Biochemist: The target is a DUF493 domain-containing protein from Spirochaetota: MASDKPFGDAAIEFPVAFELRIIYTLASGATLEEDAMRILLASHAQPSRPMALPAPGVKYGRLSIPVTFNDSESMHAAYAALGALPCVKAVM

The starting binder is a nanobody, numbered sequentially along its chain: QVQLQESGGGLVQAGGSLRLSCAASGTISNINSEGWYRQAPGKERELVASILKSGSTGYADSVKGRFTISRDNAKNTVYLQMNSLKPEDTAVYYCAVLDIVYVGGPGVYFYWGQGTQVTVSS

This is the structural model for those sequences.
């Protein structure tokens, strides 16, 4: 799921550090961690080691990535690229 | 909503130490990250240190090895231990909280404290 404005009009001070969350289909998500890290690095973000979070059932996974974004344009571009990955259900 | 109050600033000689505190109160929900920013006169505000919900920490290159961020969850308080202070660390320090609430889509709330002055004399 990709969004043009994943954070709406929120007034965020940059640089900002937070935990980015990805909901994804486990069956097709074997390369998700690698793909997400590549996208974040290409967006000039500063990600660190991804963490799998508990998720209900056996269909979906939850990935948490600590990340610092330096500006709004880069953050929104990264969200769009992550959301375009075929296995990704949501980027939060 | 969340209110933040910084304390612990003051005047210190170069090489000295200070410990800043940021107490959070009000309607506390699912805080995603907490951090310290600083702004010196005539300069842009910069992110100094962050601590995430997971416990992951990050630091600006200019303070690595000298500053340590930590959290006491029982007191809803975040600390910045500042050692080996330099005149270049002189600034107003602001505590900040980013709360991301997932209700019908991401709701993002960014909160600031009023700031506490740190002055490092040579």
């Amino acid at each position: 799921m990709a969004s043009d404005k994943p954070f709406g009009d929120a007034a965020i001070e940059f640089p900002v550090a937070f935990e980015l969350r990805i909901i994804y289909t486990l069956a097709s998500g074997a390369t998700l961690e690698e793909d997400a890290m590549r996208i974040l690095l290409a967006s000039h973000a500063q990600p660190s080691r991804p963490m799998a979070l508990p998720a209900p059932g056996v269909k979906y996974g939850r990935l948490s990535i600590p990340v610092t974004f330096n500006d709004s344009e880069s953050m929104h571009a990264a969200y769009a690229a992550l959301g375009a990955l075929p296995c990704v259900k949501a980027v939060m | 909503q969340v209110q933040l109050q910084e304390s612990g600033g003051g005047l210190v000689q170069a090489g000295g130490s200070l410990r800043l505190s940021c107490a959070a109160s009000g309607t506390i929900s699912n805080i995603n990250s907490e951090g310290w920013y600083r702004q010196a006169p005539g300069k842009e505000r910069e992110l100094v240190a962050s601590i995430l919900k997971s416990g992951s920490t990050g630091y600006a290159d200019s303070v690595k090895g000298r500053f340590t961020i930590s959290r006491d969850n029982a007191k809803n308080t975040v600390y910045l231990q500042m050692n080996s202070l330099k005149p270049e660390d002189t600034a107003v320090y602001y505590c900040a909280v980013l709360d991301i609430v997932y209700v019908g889509g991401p709701g993002v709330y960014f909160y600031w404290g009023q700031g506490t002055q740190v002055t490092v004399s040579s």

Structural biologist: The structures and binding effects, however plausible, are all predicted rather than measured.

Biochemist: What happens with L52->M, S54->F and S56->V in the nanobody's CDR2?

Structural biologist: Predicted affinity falls sharply. In the starting design, our template, L52 lies against target A17, F18, E19 and P66, S54 hydrogen-bonds to target E19, and S56 grazes target S48 and P66. The mutant cannot be placed reliably. Losing the serine hydroxyl beside E19 may hurt, but no mutation is isolated.

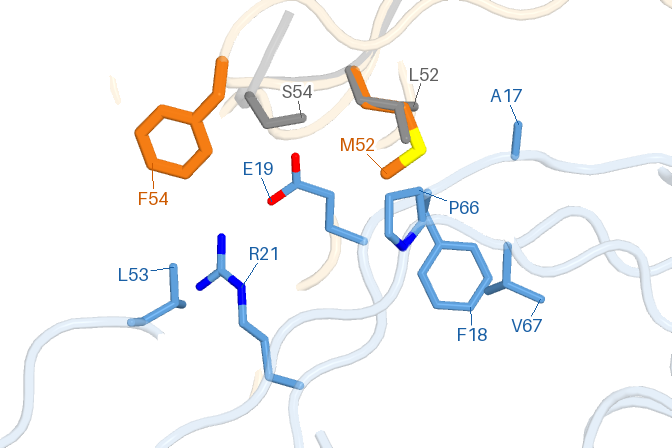
L52->M and S54->F overlaid on the template's pose near target A17, F18, E19 and P66, with old side chains gray, new ones orange and target residues blue. In every panel, a dashed line is a polar contact in that particular model; the discussion ignores those that don't recur across predictions.

Biochemist: And Y102->E, in CDR3?

Structural biologist: Predicted affinity is essentially unchanged, so the template stays. Glutamate rests against target M92 as tyrosine does, suggesting that this contact needs no aromatic ring. Elsewhere, binder V108 loses its packing with target I12.

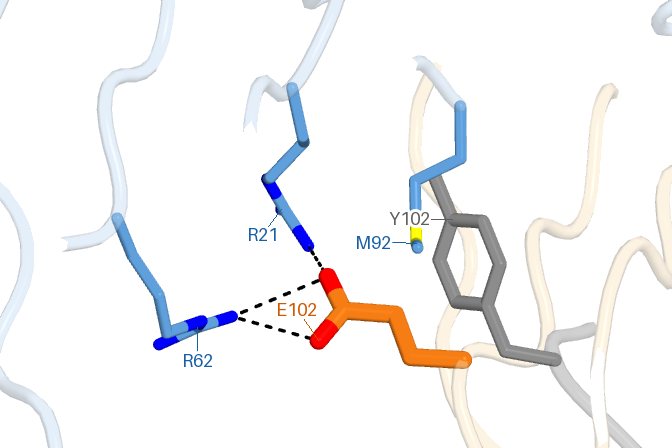
Y102->E beside target R21, R62 and M92.

Biochemist: What about S33->A, L98->K and Y102->V together?

Structural biologist: That is a much poorer predicted binder, with no dependable pose. In the template, S33 in CDR1 hydrogen-bonds to the backbone of target A17, L98 in CDR3 meets target F18, and Y102 meets target M92. A charged lysine against F18 is a plausible problem, though the other mutations could contribute.

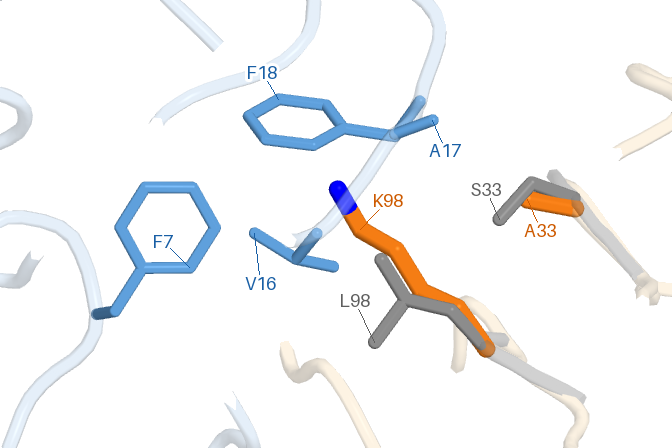
L98->K and S33->A overlaid on the template's pose near target V16, A17 and F18.

Biochemist: How does I31->A with Y102->R fare?

Structural biologist: Predicted affinity drops steeply, and the mutant's placement is uncertain. Binder I31 has no stable target contact, but might support CDR1. Arginine replaces the tyrosine on target M92 and could be repelled by target R21 nearby. These explanations cannot be separated here.

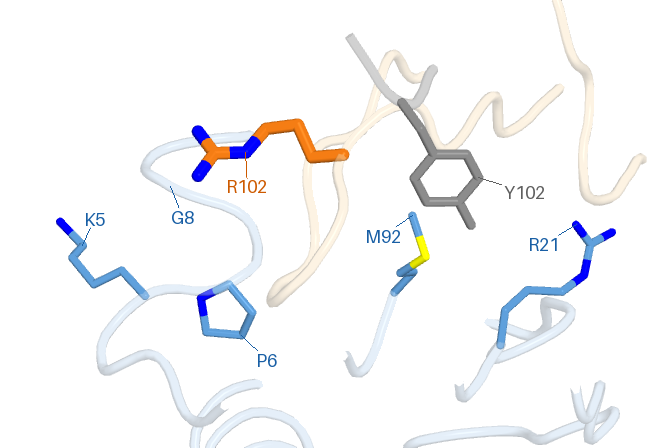
Y102->R overlaid on the template's pose near target K5, R21 and M92.

Biochemist: Suppose the mutations are I28->L, K53->S and L98->D.

Structural biologist: The mutant is a far poorer predicted binder, without a trustworthy pose. Binder I28 has no lasting target contact, while K53 sits near the like charge of target R21. Any relief from removing that lysine may be outweighed by replacing L98 with aspartate, which is costly to bury against target F18.

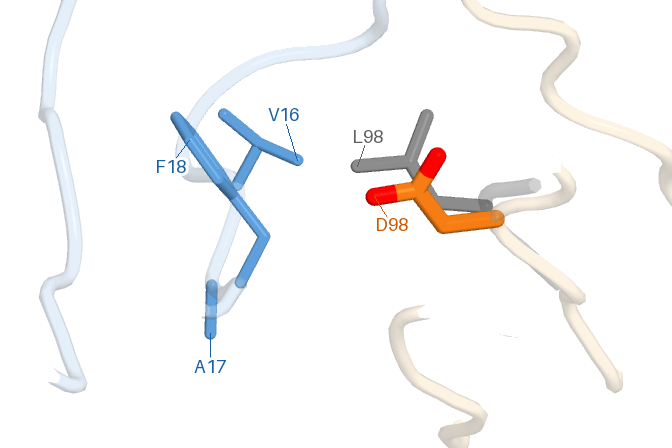
L98->D overlaid on the template's pose near target V16, A17 and F18.

Biochemist: What do L52->N and K53->R do?

Structural biologist: They lower predicted affinity greatly and leave the new contacts uncertain. Polar asparagine is probably a poor substitute for leucine against target A17, F18 and P66, and arginine keeps a positive charge near target R21.

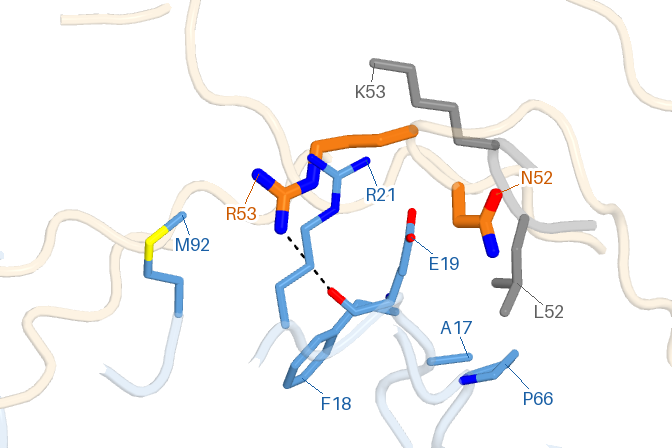
L52->N and K53->R with target A17, F18, E19, R21 and P66.

Biochemist: And L98->R alone?

Structural biologist: Predicted affinity falls heavily, and no convincing complex emerges. Here a single mutation is responsible: it replaces the leucine touching target F18. Lysine, aspartate and arginine at this position all appear in much poorer predicted binders, suggesting that the spot needs a nonpolar side chain and tolerates neither charge.

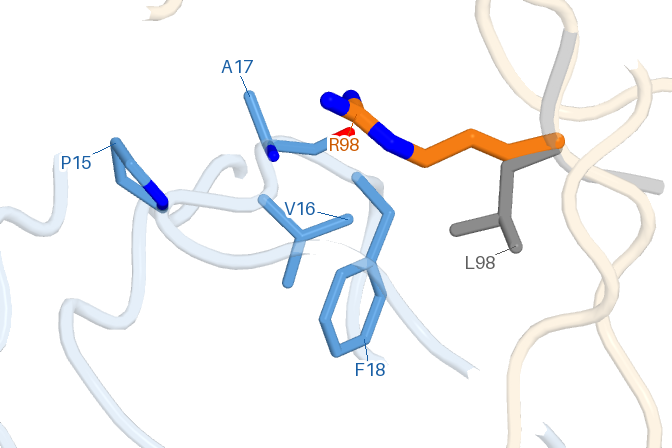
L98->R overlaid on the template's pose near target P15, V16, A17 and F18.

Biochemist: What comes of N32->H with P106->L?

Structural biologist: A much poorer predicted binder, whose position on the target is unresolved. In the template, N32 in CDR1 leans on target E19 and hydrogen-bonds to its backbone, while P106 in CDR3 just brushes target P6. Histidine might disturb that bond, or losing proline might reshape CDR3.

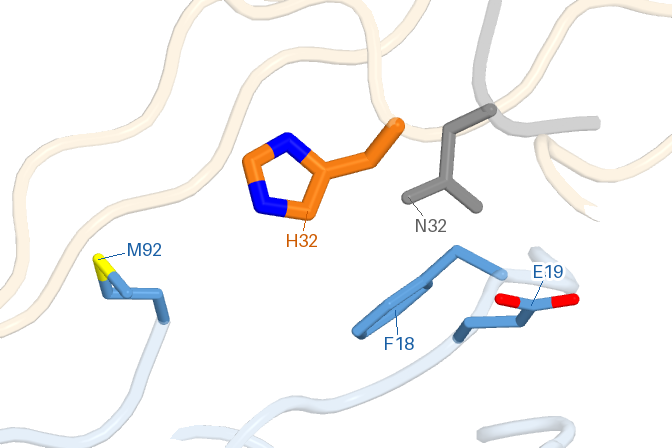
N32->H beside target F18, E19 and M92.

Biochemist: How about I28->L and I31->V in CDR1?

Structural biologist: Predicted affinity holds about level, and the starting design remains the template. Neither position engages the target consistently, before or after, which fits a tolerance for similar hydrophobic side chains. Binder V108 loses its packing against target I12 with little apparent consequence.

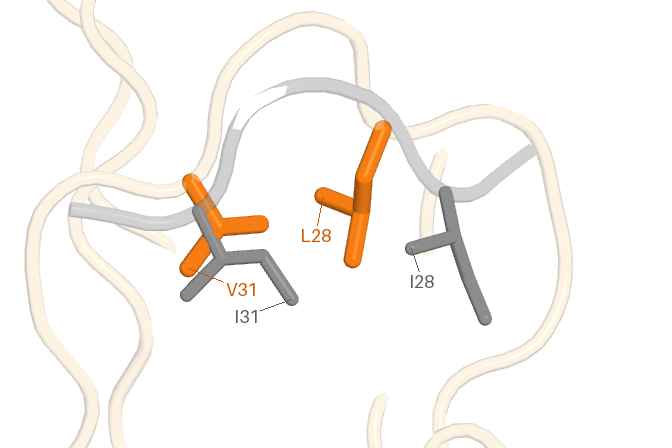
I28->L and I31->V, with no target residue close enough to draw.

Biochemist: What is the effect of L52->F and G58->Q in CDR2?

Structural biologist: Predicted affinity rises sharply, and this mutant becomes the template. F52 covers the same target residues as leucine, A17, F18, E19 and P66, with a broad aromatic face. Where glycine has no regular contact, Q58 hydrogen-bonds to target S48, T68 and the backbone of Q46.

The pose also shifts: target F18 now meets binder N32 instead of S33, and binder Y102 reaches target R21. Both fuller packing and the new hydrogen bonds could help, so neither mutation gets sole credit.

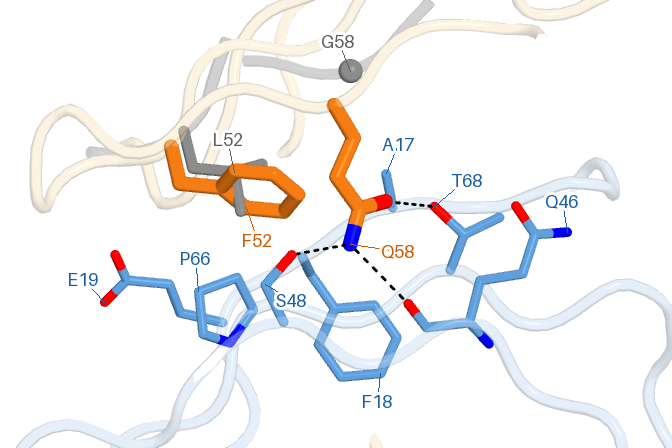
L52->F and G58->Q with target A17, F18, E19, Q46, S48, P66 and T68.

Biochemist: On that template, what do N32->R, G107->T and Y109->F give?

Structural biologist: A poorer predicted binder. R32 keeps the hydrogen bond to target E19's backbone and adds one to M92's, but lies against the like-charged target R21. In CDR3, previously unengaged positions make contact, T107 faintly with target I12 and F109 with F7.

In the shifted pose, binder P106 reaches target H76 and S33 regains F18. However, binder S54 loses its backbone bond to E19 and its contact with M51, and Q58 loses its bond to Q46. Those CDR2 losses and the repulsion may outweigh the gains.

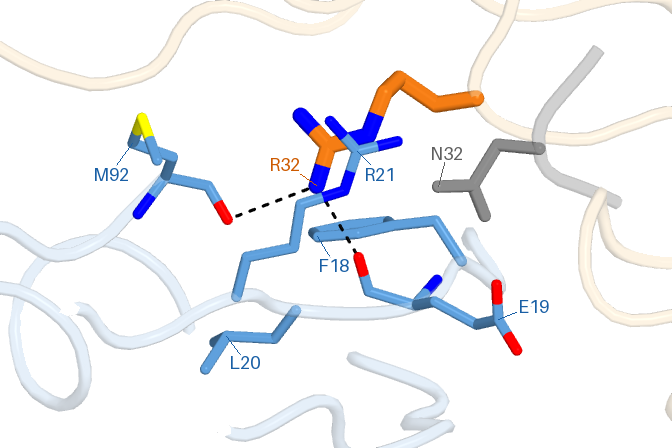
N32->R among target F18, E19, R21 and M92.

Biochemist: And S50->L with V108->M?

Structural biologist: Predicted affinity falls a long way, leaving no reliable pose. In the template, S50 in CDR2 only skims target A17, and V108 in CDR3 skims A10 and I12. Either larger side chain might crowd the interface, but such light contacts don't explain the result.

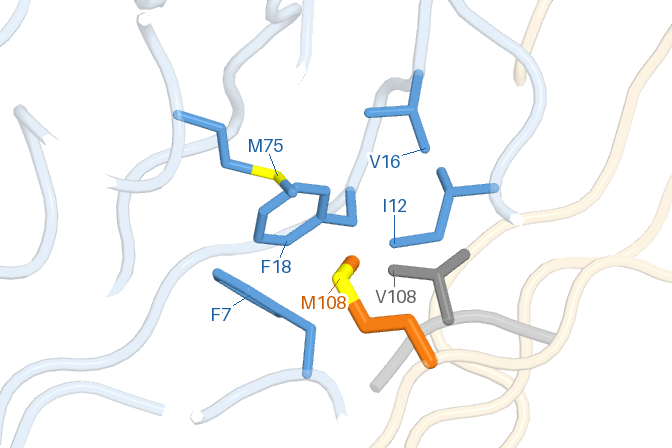
V108->M near target F7, I12, V16 and F18.

Biochemist: Where do N32->A, G104->I and Y109->N lead?

Structural biologist: To a far poorer predicted binder. N32 sits against target F18 and E19 and bonds to the E19 backbone, whereas alanine loses that bond and scarcely reaches either residue. Binder positions 104 and 109 have no persistent contacts before or after. That points toward position 32, although altered CDR3 shape could also matter.

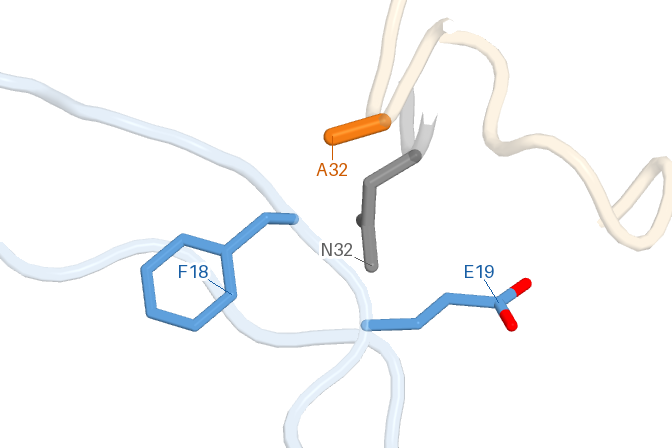
N32->A beside target F18 and E19.

Biochemist: What about E34->T, V108->L and Y109->E?

Structural biologist: This is a better predicted binder, and all three mutations enter the template. Valine at 108 makes only glancing contacts, while the longer leucine nestles against target F7, I12 and F18. Filling that hydrophobic patch is a likely explanation, though positions 34 and 109, which still lack stable target contacts, could act indirectly. Binder Y102 loses its contact with target R21.

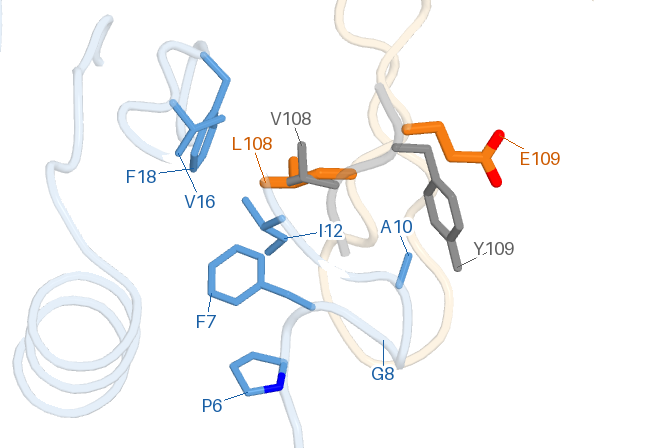
V108->L and Y109->E near target F7, I12, V16 and F18.

Biochemist: What happens with F52->L, Q58->G and L108->V?

Structural biologist: Predicted affinity drops markedly, and the binding mode becomes uncertain. Restoring these starting residues removes the aromatic ring on target A17 and P66, the amide bonding to Q46, S48 and T68, and the longer reach toward F7 and F18. This supports their joint importance without ranking them.

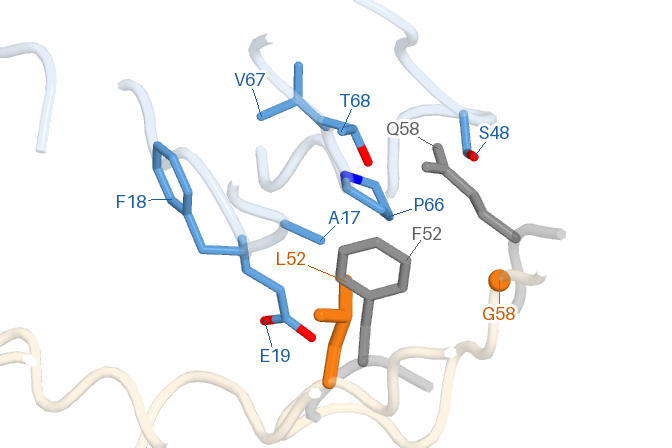
F52->L and Q58->G with target A17, F18, S48, P66 and T68.

Biochemist: How does Y102->E do alongside G107->I?

Structural biologist: Predicted affinity hardly moves, so neither is kept. Glutamate again preserves the contact with target M92, and isoleucine, like glycine, only brushes target P6 and F7. Its added bulk apparently finds little to grip.

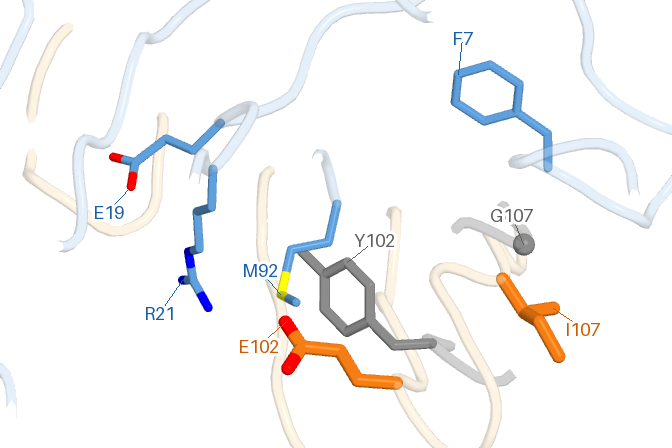
Y102->E and G107->I near target F7, E19, R21 and M92.

Biochemist: And S54->H in CDR2?

Structural biologist: Predicted affinity rises, and the template takes this mutation. Like serine, histidine hydrogen-bonds to target E19 through both backbone and side chain and touches target M51. It also lies against E19 and target L53, while the backbone of binder K53 gains a bond to E19. The ring seems to add packing while preserving a polar interaction that phenylalanine's side chain cannot supply.

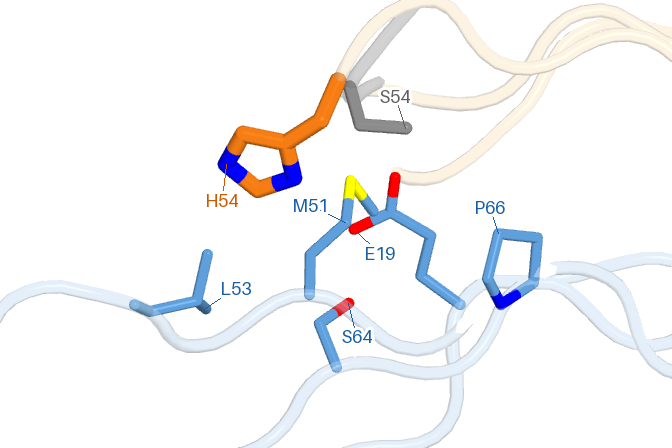
S54->H with target E19, M51 and L53.

Biochemist: Which design comes out best overall?

Structural biologist: The one carrying E34->T, L52->F, S54->H, G58->Q, V108->L and Y109->E. It is a far better predicted binder than the start, with a confidently modelled interface: QVQLQESGGGLVQAGGSLRLSCAASGTISNINSTGWYRQAPGKERELVASIFKHGSTQYADSVKGRFTISRDNAKNTVYLQMNSLKPEDTAVYYCAVLDIVYVGGPGLEFYWGQGTQVTVSS

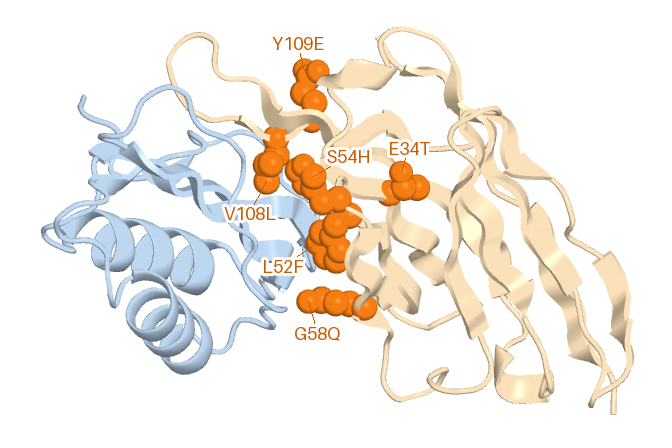
The whole final complex, with the target pale blue, the binder pale orange and side chains that differ from the start as orange spheres.

Biochemist: So what does this target want from a binder?

Structural biologist: The predictions favor hydrogen bonds along the target backbone at P15, A17 and E19, supplied by binder Y37, S33 and N32, surrounded by nonpolar packing centered on target F18. That means leucine at binder 98, supported by I100, and probably an aromatic ring at 52 and leucine at 108.

In CDR2, they favor polar side chains with reach: histidine at 54 for target E19, M51 and L53, and, together with F52, glutamine at 58 for target Q46, S48 and T68. The framework contributes too, with binder R45 forming a salt bridge to target E13, W112 against that same residue and L47 against target P15.

They disfavor charge at binder 98 most clearly. With less certainty, because those mutations come in combinations, they also disfavor replacing N32 or S33, enlarging S50, or placing asparagine at 52, phenylalanine at 54 or extra positive charge near target R21.